The target was the ribonuclease P protein component from Bacillus thuringiensis subsp. konkukian.

Target sequence: MKKKHRIKKNDEFQTVFQKGKSNANRQFVVYQLDKEEQPNFRIGLSVSKKIGNAVVRNRIKRMIRQSITELKDEIDSGKDFVIIARKPCAEMTYEELKKSLIHVFKRSGMKRIKSSVRK

Starting nanobody, numbered sequentially along its chain: EVQLVESGGGLVQPGRSLTLSCAASGFTSSIVEMTWYRQAPGKQRELVAFIVVYYEYYADSVKGRFTISRDNAKNSIYLQMNSLRPEDTALYYCAAQLPGSRRSDEDSLYWGQGTQVTVSS

In silico complex, binder last:
């Protein structure tokens, strides 16, 4: 996931929590905030120490970032997202995690995400 | 429908501690997050703390003194308030956020009745 798609400042991360819309499934909570003049979407990740050790947390972060990279052309620009991993993420494969992430993004209104599976 | 009941308020001296509780009932499985707000007389309601999954947020005025926690089995959140100051005097509200709503859209939240905290010498 390229740097242009990462939320850089802690205050920007917190603003998404304070003013954004939330949606959830069993594995994720996703906040989104409209940033109309922003040319790219941006992502912040929250993976708590309570989910697992550093190896587990880094694996979850890598799987989320890879999923976003594969979906980048289907995610609406002009938005900031904060993705909060829930405990079930610790036991998921990449494919299960990507499918769950697609599901929660669709619930968040990402209508251009058409399939979790390649045609 | 979601119902929220706050408790634990009271009159305390500066420097002392209180623990507030907020218990949720009804359709609690739809709650995305729960939040503590407060409102002092003649002031606007302000965000104090919220918890989402394991992520905790605190307003700058309470950071380091207040701790939010959640007990999912009891559908409750708590606010541990340490080192209380007269400026913390307010009616403390619990609010619940449902999917698709914004915290900043207060009309879309479910609200408790509030519990009074008074800090005076």
């Amino acid at each position: 996931m390229k740097k242009k798609h990462r939320i850089k400042k802690n205050d920007e991360f917190q603003t998404v929590f304070q003013k954004g819309k939330s949606n959830a499934n069993r594995q994720f909570v996703v906040y989104q905030l409209d940033k109309e003049e922003q040319p790219n979407f941006r992502i912040g990740l929250s993976v708590s120490k309570k989910i697992g050790n550093a190896v587990v947390r880094n694996r979850i972060k890598r799987m989320i970032r890879q999923s976003i990279t594969e979906l980048k052309d289907e995610i609406d620009s002009g938005k900031d997202f904060v993705i909060i991993a829930r405990k079930p993420c610790a036991e998921m494969t990449y494919e299960e995690l990507k499918k769950s992430l697609i599901h929660v993004f669709k619930r968040s209104g990402m209508k251009r995400i058409k399939s979790s599976v390649r045609k | 429908e979601v119902q929220l009941v706050e408790s634990g308020g009271g009159l305390v001296q500066p420097g002392r501690s209180l623990t507030l509780s907020c218990a949720a009932s009804g359709f609690t499985s739809s709650i995305v997050e729960m939040t503590w707000y407060r409102q002092a007389p003649g002031k606007q309601r302000e965000l104090v703390a919220f918890i989402v999954v394991y992520y905790e947020y605190y307003a700058d005025s309470v950071k380091g003194r207040f701790t939010i926690s959640r007990d999912n089995a009891k559908n409750s959140i708590y606010l541990q308030m340490n080192s209380l100051r007269p400026e913390d005097t307010a009616l403390y509200y619990c609010a619940a956020q449902l999917p698709g709503s914004r915290r900043s859209d207060e009309d879309s939240l479910y609200w408790g009745q509030g519990t009074q905290v008074t800090v005076s010498s």

All structures and binding outcomes here were computed, and none was checked by experiment.

In the first round, G100D in the binder was predicted to weaken binding greatly. Gly100 in CDR3 had hydrogen bonded, backbone to backbone, with target Ser22, and the aspartate variant could not be placed reliably on the target. A side chain may have been hard to accommodate where the backbones met. The starting design remained the template, the best design so far and the base for further edits.

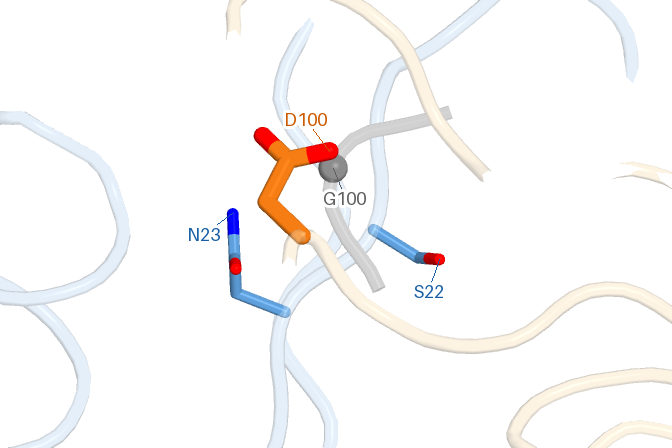
G100D is overlaid on the template's pose beside target Ser22 and Asn23, with the old side chain gray, the new one orange and target residues blue. Each close-up shows one of several predicted models, with close polar atoms joined by dashes; the text follows the consensus of the predictions, so the two can differ.

Under Y55R/Y57N in round 2, predicted affinity fell sharply. In CDR2, Tyr55 had rested against target Phe13 and Phe17, while Tyr57 had touched target Gln14 and hydrogen bonded to Gln18. The variant gave no trustworthy complex. Losing aromatic cover for this partly hydrophobic helix was a plausible cause, although the edits were not tested separately.

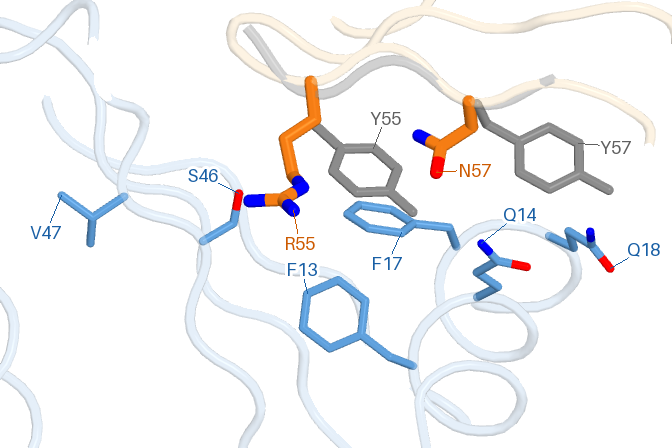
Y55R/Y57N is superimposed on the template's pose near target Phe13, Gln14, Phe17 and Gln18.

The modelled outcome of V52M in round 3 was a large loss. Val52 in CDR2 had nestled against Val29, Tyr31 and Ile84 on the target's strands, and with methionine no dependable binding mode emerged. That patch probably suited a compact side chain better than a long one, even another hydrophobic one.

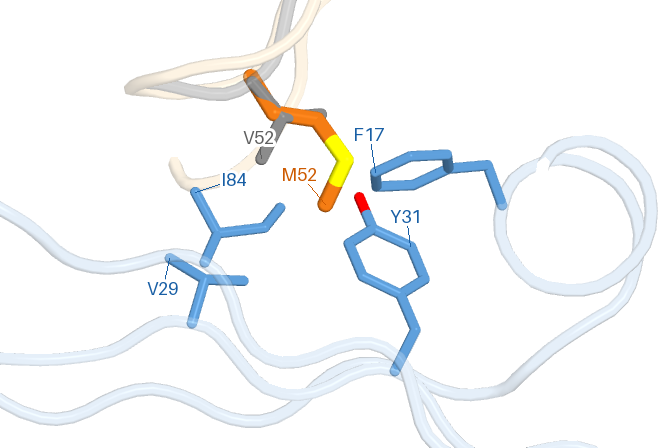
V52M is laid onto the template's pose among target Phe17, Val29, Tyr31 and Ile84.

Against the template, the V52W/Y57T variant of round 4 was expected to be a much weaker binder. It put a bulky indole where binder Val52 had met the target's strands, and removed the tyrosine that had reached target Gln14 and Gln18. Its placement was too uncertain to read new contacts, but crowding at position 52 would agree with round 3.

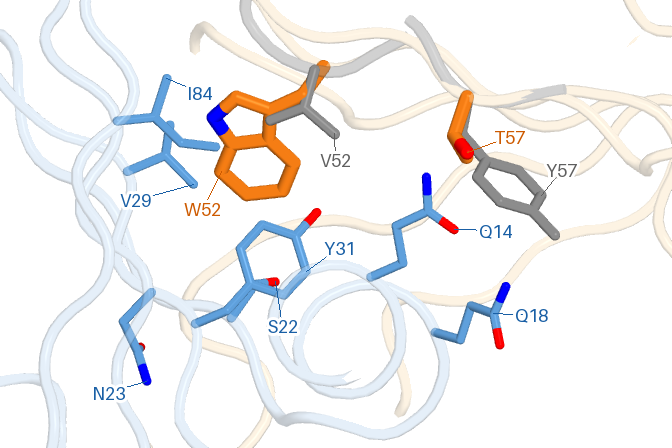
V52W/Y57T is overlaid on the template's pose with target Gln14, Gln18, Val29, Tyr31 and Ile84.

In round 5, the predicted interaction between the target and the Y54E/S101T variant benefited. Tyr54 in CDR2 had lain against target Ser48, Lys50 and Ile51. Glutamate gave up Ile51 but hydrogen bonded to Ser48 and stayed beside Lys50, whose positive charge may have suited it. In CDR3, Thr101 preserved the serine's backbone bond to target Ser22. Neither edit could be credited alone, and both entered the template.

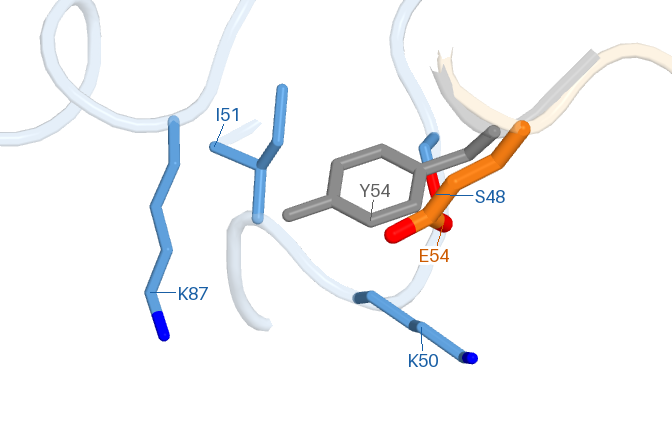
Y54E is shown with target Ser48, Lys50, Ile51 and Lys87.

In round 6, E33M/E54Y in the binder strengthened computed binding. Glu33 in CDR1 had hydrogen bonded to target Tyr31, whereas methionine lay against both Tyr31 and Phe17, a reasonable match of flexible thioether to aromatic rings. The restored Tyr54 traded the hydrogen bond to target Ser48 for renewed contact with Ile51.

Nearby, binder Val52 reached target Phe17, Val53 reached target Val29, and Tyr55 gained a hydrogen bond to target Asn10. Binder Tyr57 let go of target Gln18, and Arg103 lost its bond to the target's Phe17 backbone. Better hydrophobic packing around Met33 was a likely explanation, though it was not isolated. The template now carried E33M/S101T.

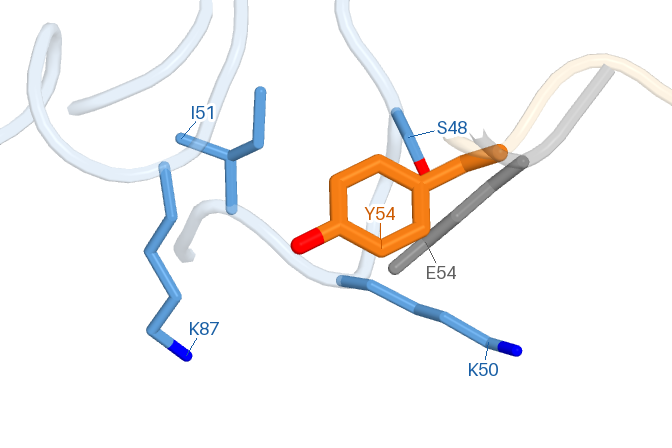
E54Y is shown beside target Ser48, Lys50, Ile51 and Lys87.

Under M33I/F50W in round 7, modelled affinity dropped steeply. Ile33 kept contact with target Tyr31 but fell short of Phe17, which Trp50 in CDR2 still touched as phenylalanine had. In CDR3, Gln97 lost its hydrogen bond and packing with target Tyr31, and Thr101 its backbone bond to target Ser22. Either the shorter isoleucine or the larger ring could have unsettled the fit.

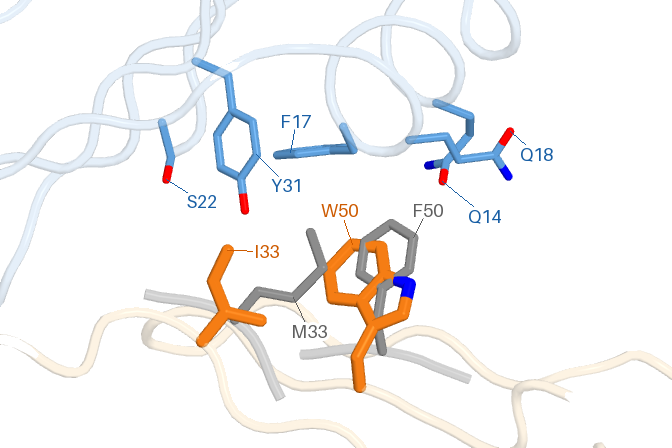
M33I/F50W is shown with target Gln14, Phe17, Gln18, Ser22 and Tyr31.

The predicted outcome of R103Q in round 8 was an improvement. Arginine and glutamine at this CDR3 position both leaned on target Gln18, so the contacts did not explain the gain. Removing a positive charge may have eased the approach to a target rich in lysine and arginine. Gln103 joined the template.

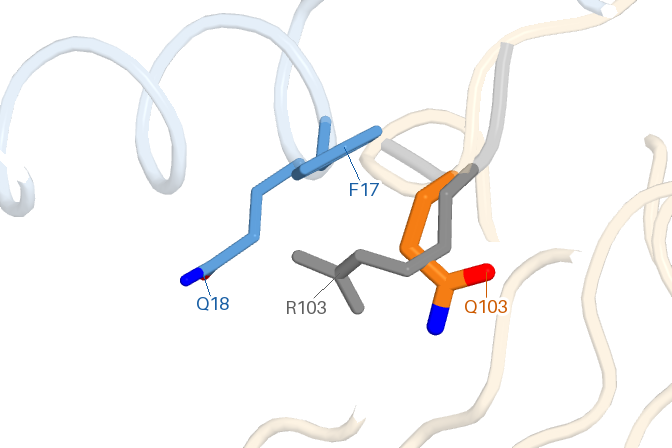
R103Q is shown next to target Phe17 and Gln18.

Versus that template, the T101K/R102M variant of round 9 was predicted to be the weaker binder. Lys101 lost the threonine's backbone bond to target Ser22 and only grazed Gly20, Lys21 and Ser22. Binder Arg102 had hydrogen bonded to the backbone of target Lys19 and lain along Gly20 and Lys21, and methionine retained just the Lys21 contact. Together the edits appeared to loosen CDR3 from this stretch.

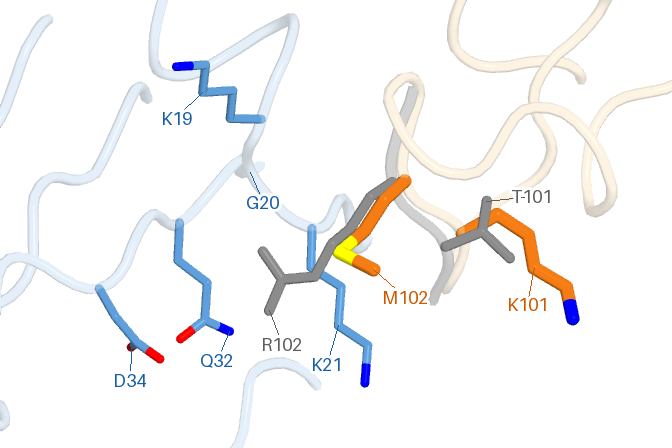
T101K/R102M is shown with target Lys19, Gly20, Lys21, Gln32 and Asp34.

With M33I alone in round 10, the computed interaction suffered badly. Isoleucine missed target Phe17 and scarcely reached Tyr31. Binder Phe50 also came away from target Gln18, and Gln97 stopped packing against target Tyr31, although Ser104 gained a hydrogen bond to the target's Gln18 backbone. Hydrophobicity alone seemed insufficient at position 33, where methionine's reach and flexibility probably mattered.

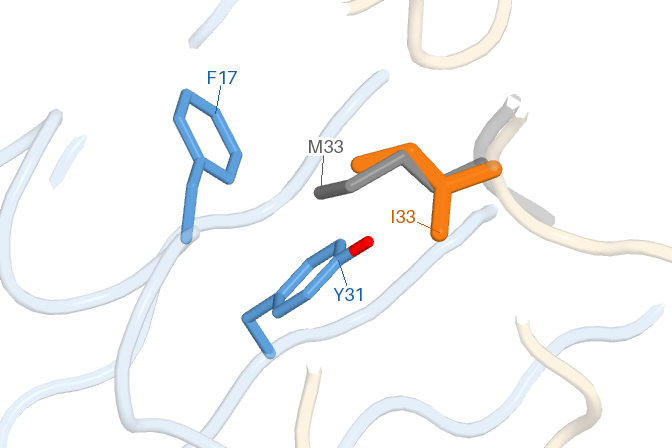
M33I is shown with target Phe17 and Tyr31.

In round 11, V53A/S104V in the binder weakened predicted binding. Val53 in CDR2 had contacted target Val29, Ile84 and Arg86, while alanine merely brushed Ile84. Val104 in CDR3 kept the serine's backbone bond to target Gln18 and its contact with Lys19. Among other shifts, binder Val52 gained target Val29 and Arg102 lost its bond to target Lys19. The reduced packing at position 53 was the more visible cost, but a contribution from Val104 could not be excluded.

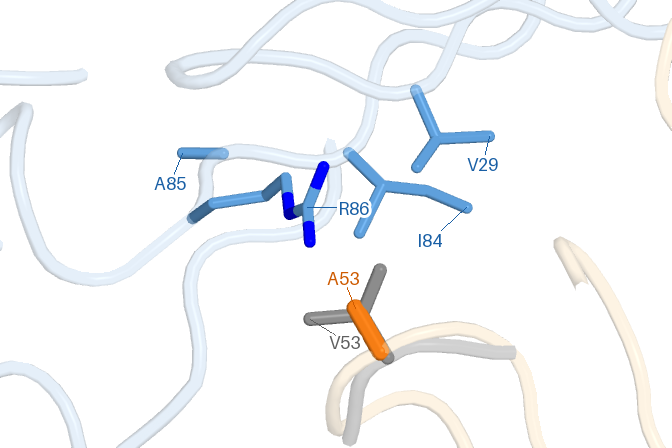
V53A is shown among target Val29, Ile84, Ala85 and Arg86.

Under S104P in round 12, expected affinity went down. Binder Ser104 had paired with the backbone of target Gln18 and touched Lys19, whereas proline only skimmed Gln18. Binder Arg102 lost its hold on target Lys19 and Gly20, and Gln103 its contact with target Gln18. Proline lacks an amide hydrogen and restricts the backbone, and either property could have disrupted this part of CDR3.

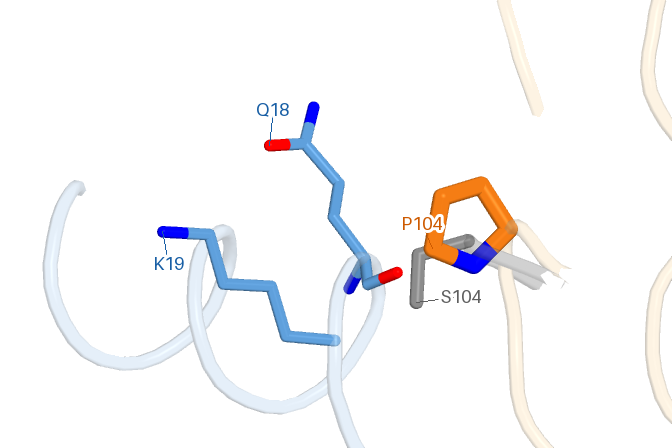
S104P is shown beside target Gln18 and Lys19.

The computed outcome of M33I/Q103L in round 13 was a loss. Ile33 again met target Tyr31 without Phe17, while binder Val52 lost target Phe17 and Gln97 disengaged from target Tyr31. Leu103 sat against target Gln18 as glutamine had. The setback was milder than with M33I alone, so leucine may have compensated somewhat, though its contacts did not show how.

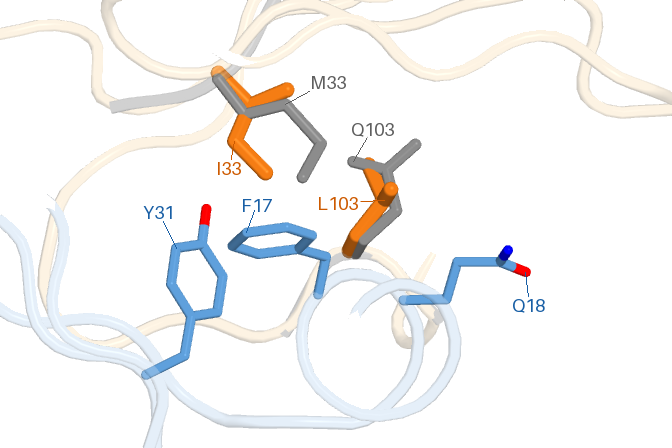
M33I/Q103L is shown with target Phe17, Gln18 and Tyr31.

Compared with the template, the S104F variant of round 14 was modelled as a far weaker binder. Phenylalanine rested on target Gln18 but gave up the serine's backbone bond to that residue and its contact with Lys19. The large ring may have kept CDR3 from settling close to the end of the target's helix.

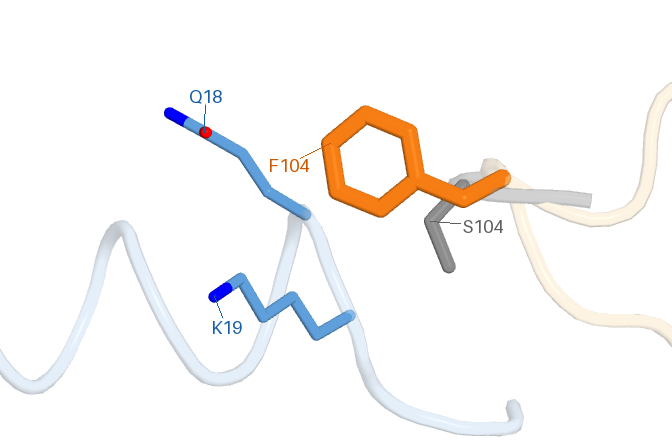
S104F is shown near target Gln18 and Lys19.

When G100D was repeated on the current template in round 15, the predicted interaction suffered heavily. This time the complex could be read, and Asp100 retained the backbone bond to target Ser22. The losses lay elsewhere: binder Met33 and Gln97 no longer packed against target Tyr31, nor Val53 against target Arg86. Accommodating a side chain here may have shifted the binder across the wider interface.

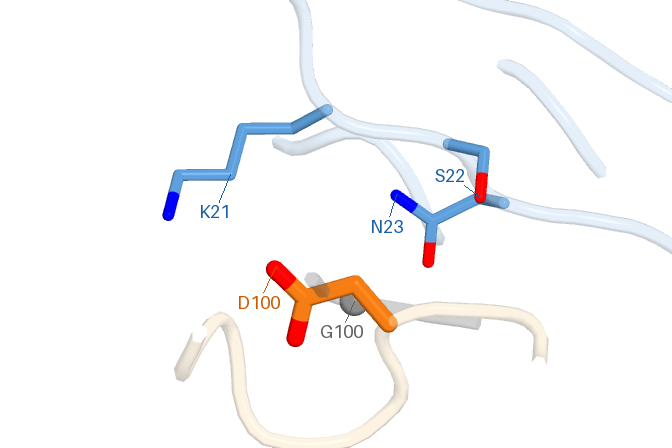
G100D is shown with target Lys21, Ser22 and Asn23.

In round 16, V52Y/V53Q in the binder was predicted to weaken binding severely. Between them, these CDR2 valines had covered target Phe17, Val29, Tyr31, Ile84 and Arg86, and their replacement left no credible bound arrangement. Extra bulk and polarity probably fitted this largely hydrophobic patch poorly, in keeping with the earlier enlargements at position 52.

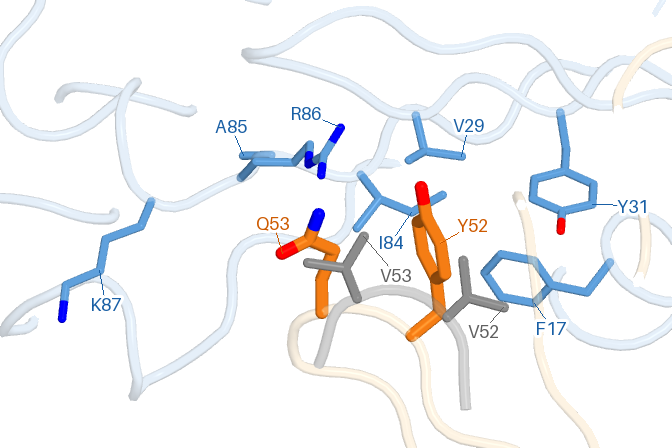
V52Y/V53Q is overlaid on the template's pose among target Phe17, Val29, Tyr31, Ile84 and Arg86.

Under G100A/R102L in round 17, computed affinity fell a long way. Ala100 kept the backbone bond to target Ser22, but Leu102 abandoned target Lys19, Gly20 and Lys21 for a glancing contact with target Arg107. Binder Pro99 picked up target Asn23 and Ala24, and binder Asp107 bonded to the target's Ser22 backbone. Meanwhile, binder Met33 lost target Phe17 and Tyr31, and Val53 lost target Arg86. CDR3 seemed to have repositioned at the expense of the central packing, and either edit could have been responsible.

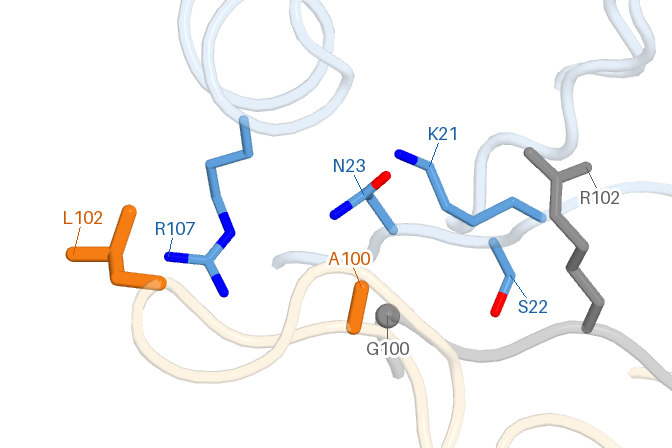
G100A/R102L is shown with the old binder laid onto the new pose, near target Lys21, Ser22, Asn23 and Arg107.

The best design overall was the template reached in round 8, which carried E33M/S101T/R103Q. It was predicted to bind far better than the starting nanobody, with a confidently modelled interface.

Final sequence: EVQLVESGGGLVQPGRSLTLSCAASGFTSSIVMMTWYRQAPGKQRELVAFIVVYYEYYADSVKGRFTISRDNAKNSIYLQMNSLRPEDTALYYCAAQLPGTRQSDEDSLYWGQGTQVTVSS

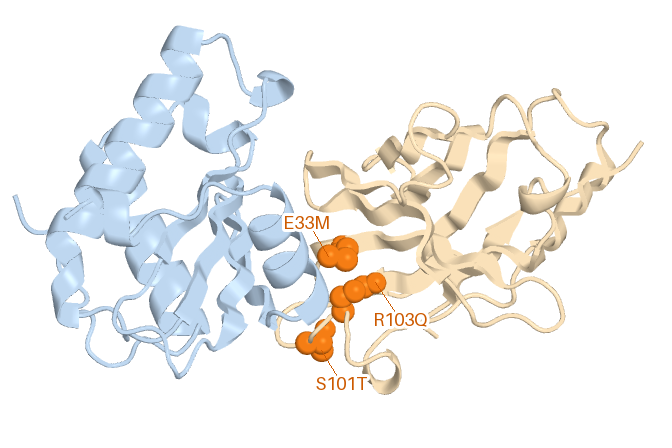
The whole final complex is shown with the target pale blue, the binder pale orange and the side chains changed by E33M/S101T/R103Q as orange spheres.

The predictions favored a closely fitted hydrophobic surface over target Phe17, Val29, Tyr31 and Ile84. On the binder, that meant a long, flexible methionine at position 33 and compact valines at 52 and 53, with Gln97 hydrogen bonding to target Tyr31. Aromatic residues surrounded this center: binder Phe50, Tyr55 and Tyr57 faced the target helix bearing Phe17, and Tyr54 met target Ser48, Lys50 and Ile51, although glutamate at 54 also appeared in an improved design.

In CDR3, the predictions favored backbone pairing with target Ser22 and Gln18, supported by glycine at binder position 100, threonine at 101 and a small serine at 104. Arginine at 102 reached the backbone of target Lys19, while neutral glutamine did better than arginine at 103. The clearest edits to avoid, each unfavorable alone, were M33I, V52M, G100D, S104P and S104F. Paired edits added more tentative warnings against enlarging Phe50, putting a ring at 52, making Val53 smaller or polar, replacing Tyr55 and Tyr57, placing alanine at 100 or lysine at 101, and exchanging Arg102 for a hydrophobic residue.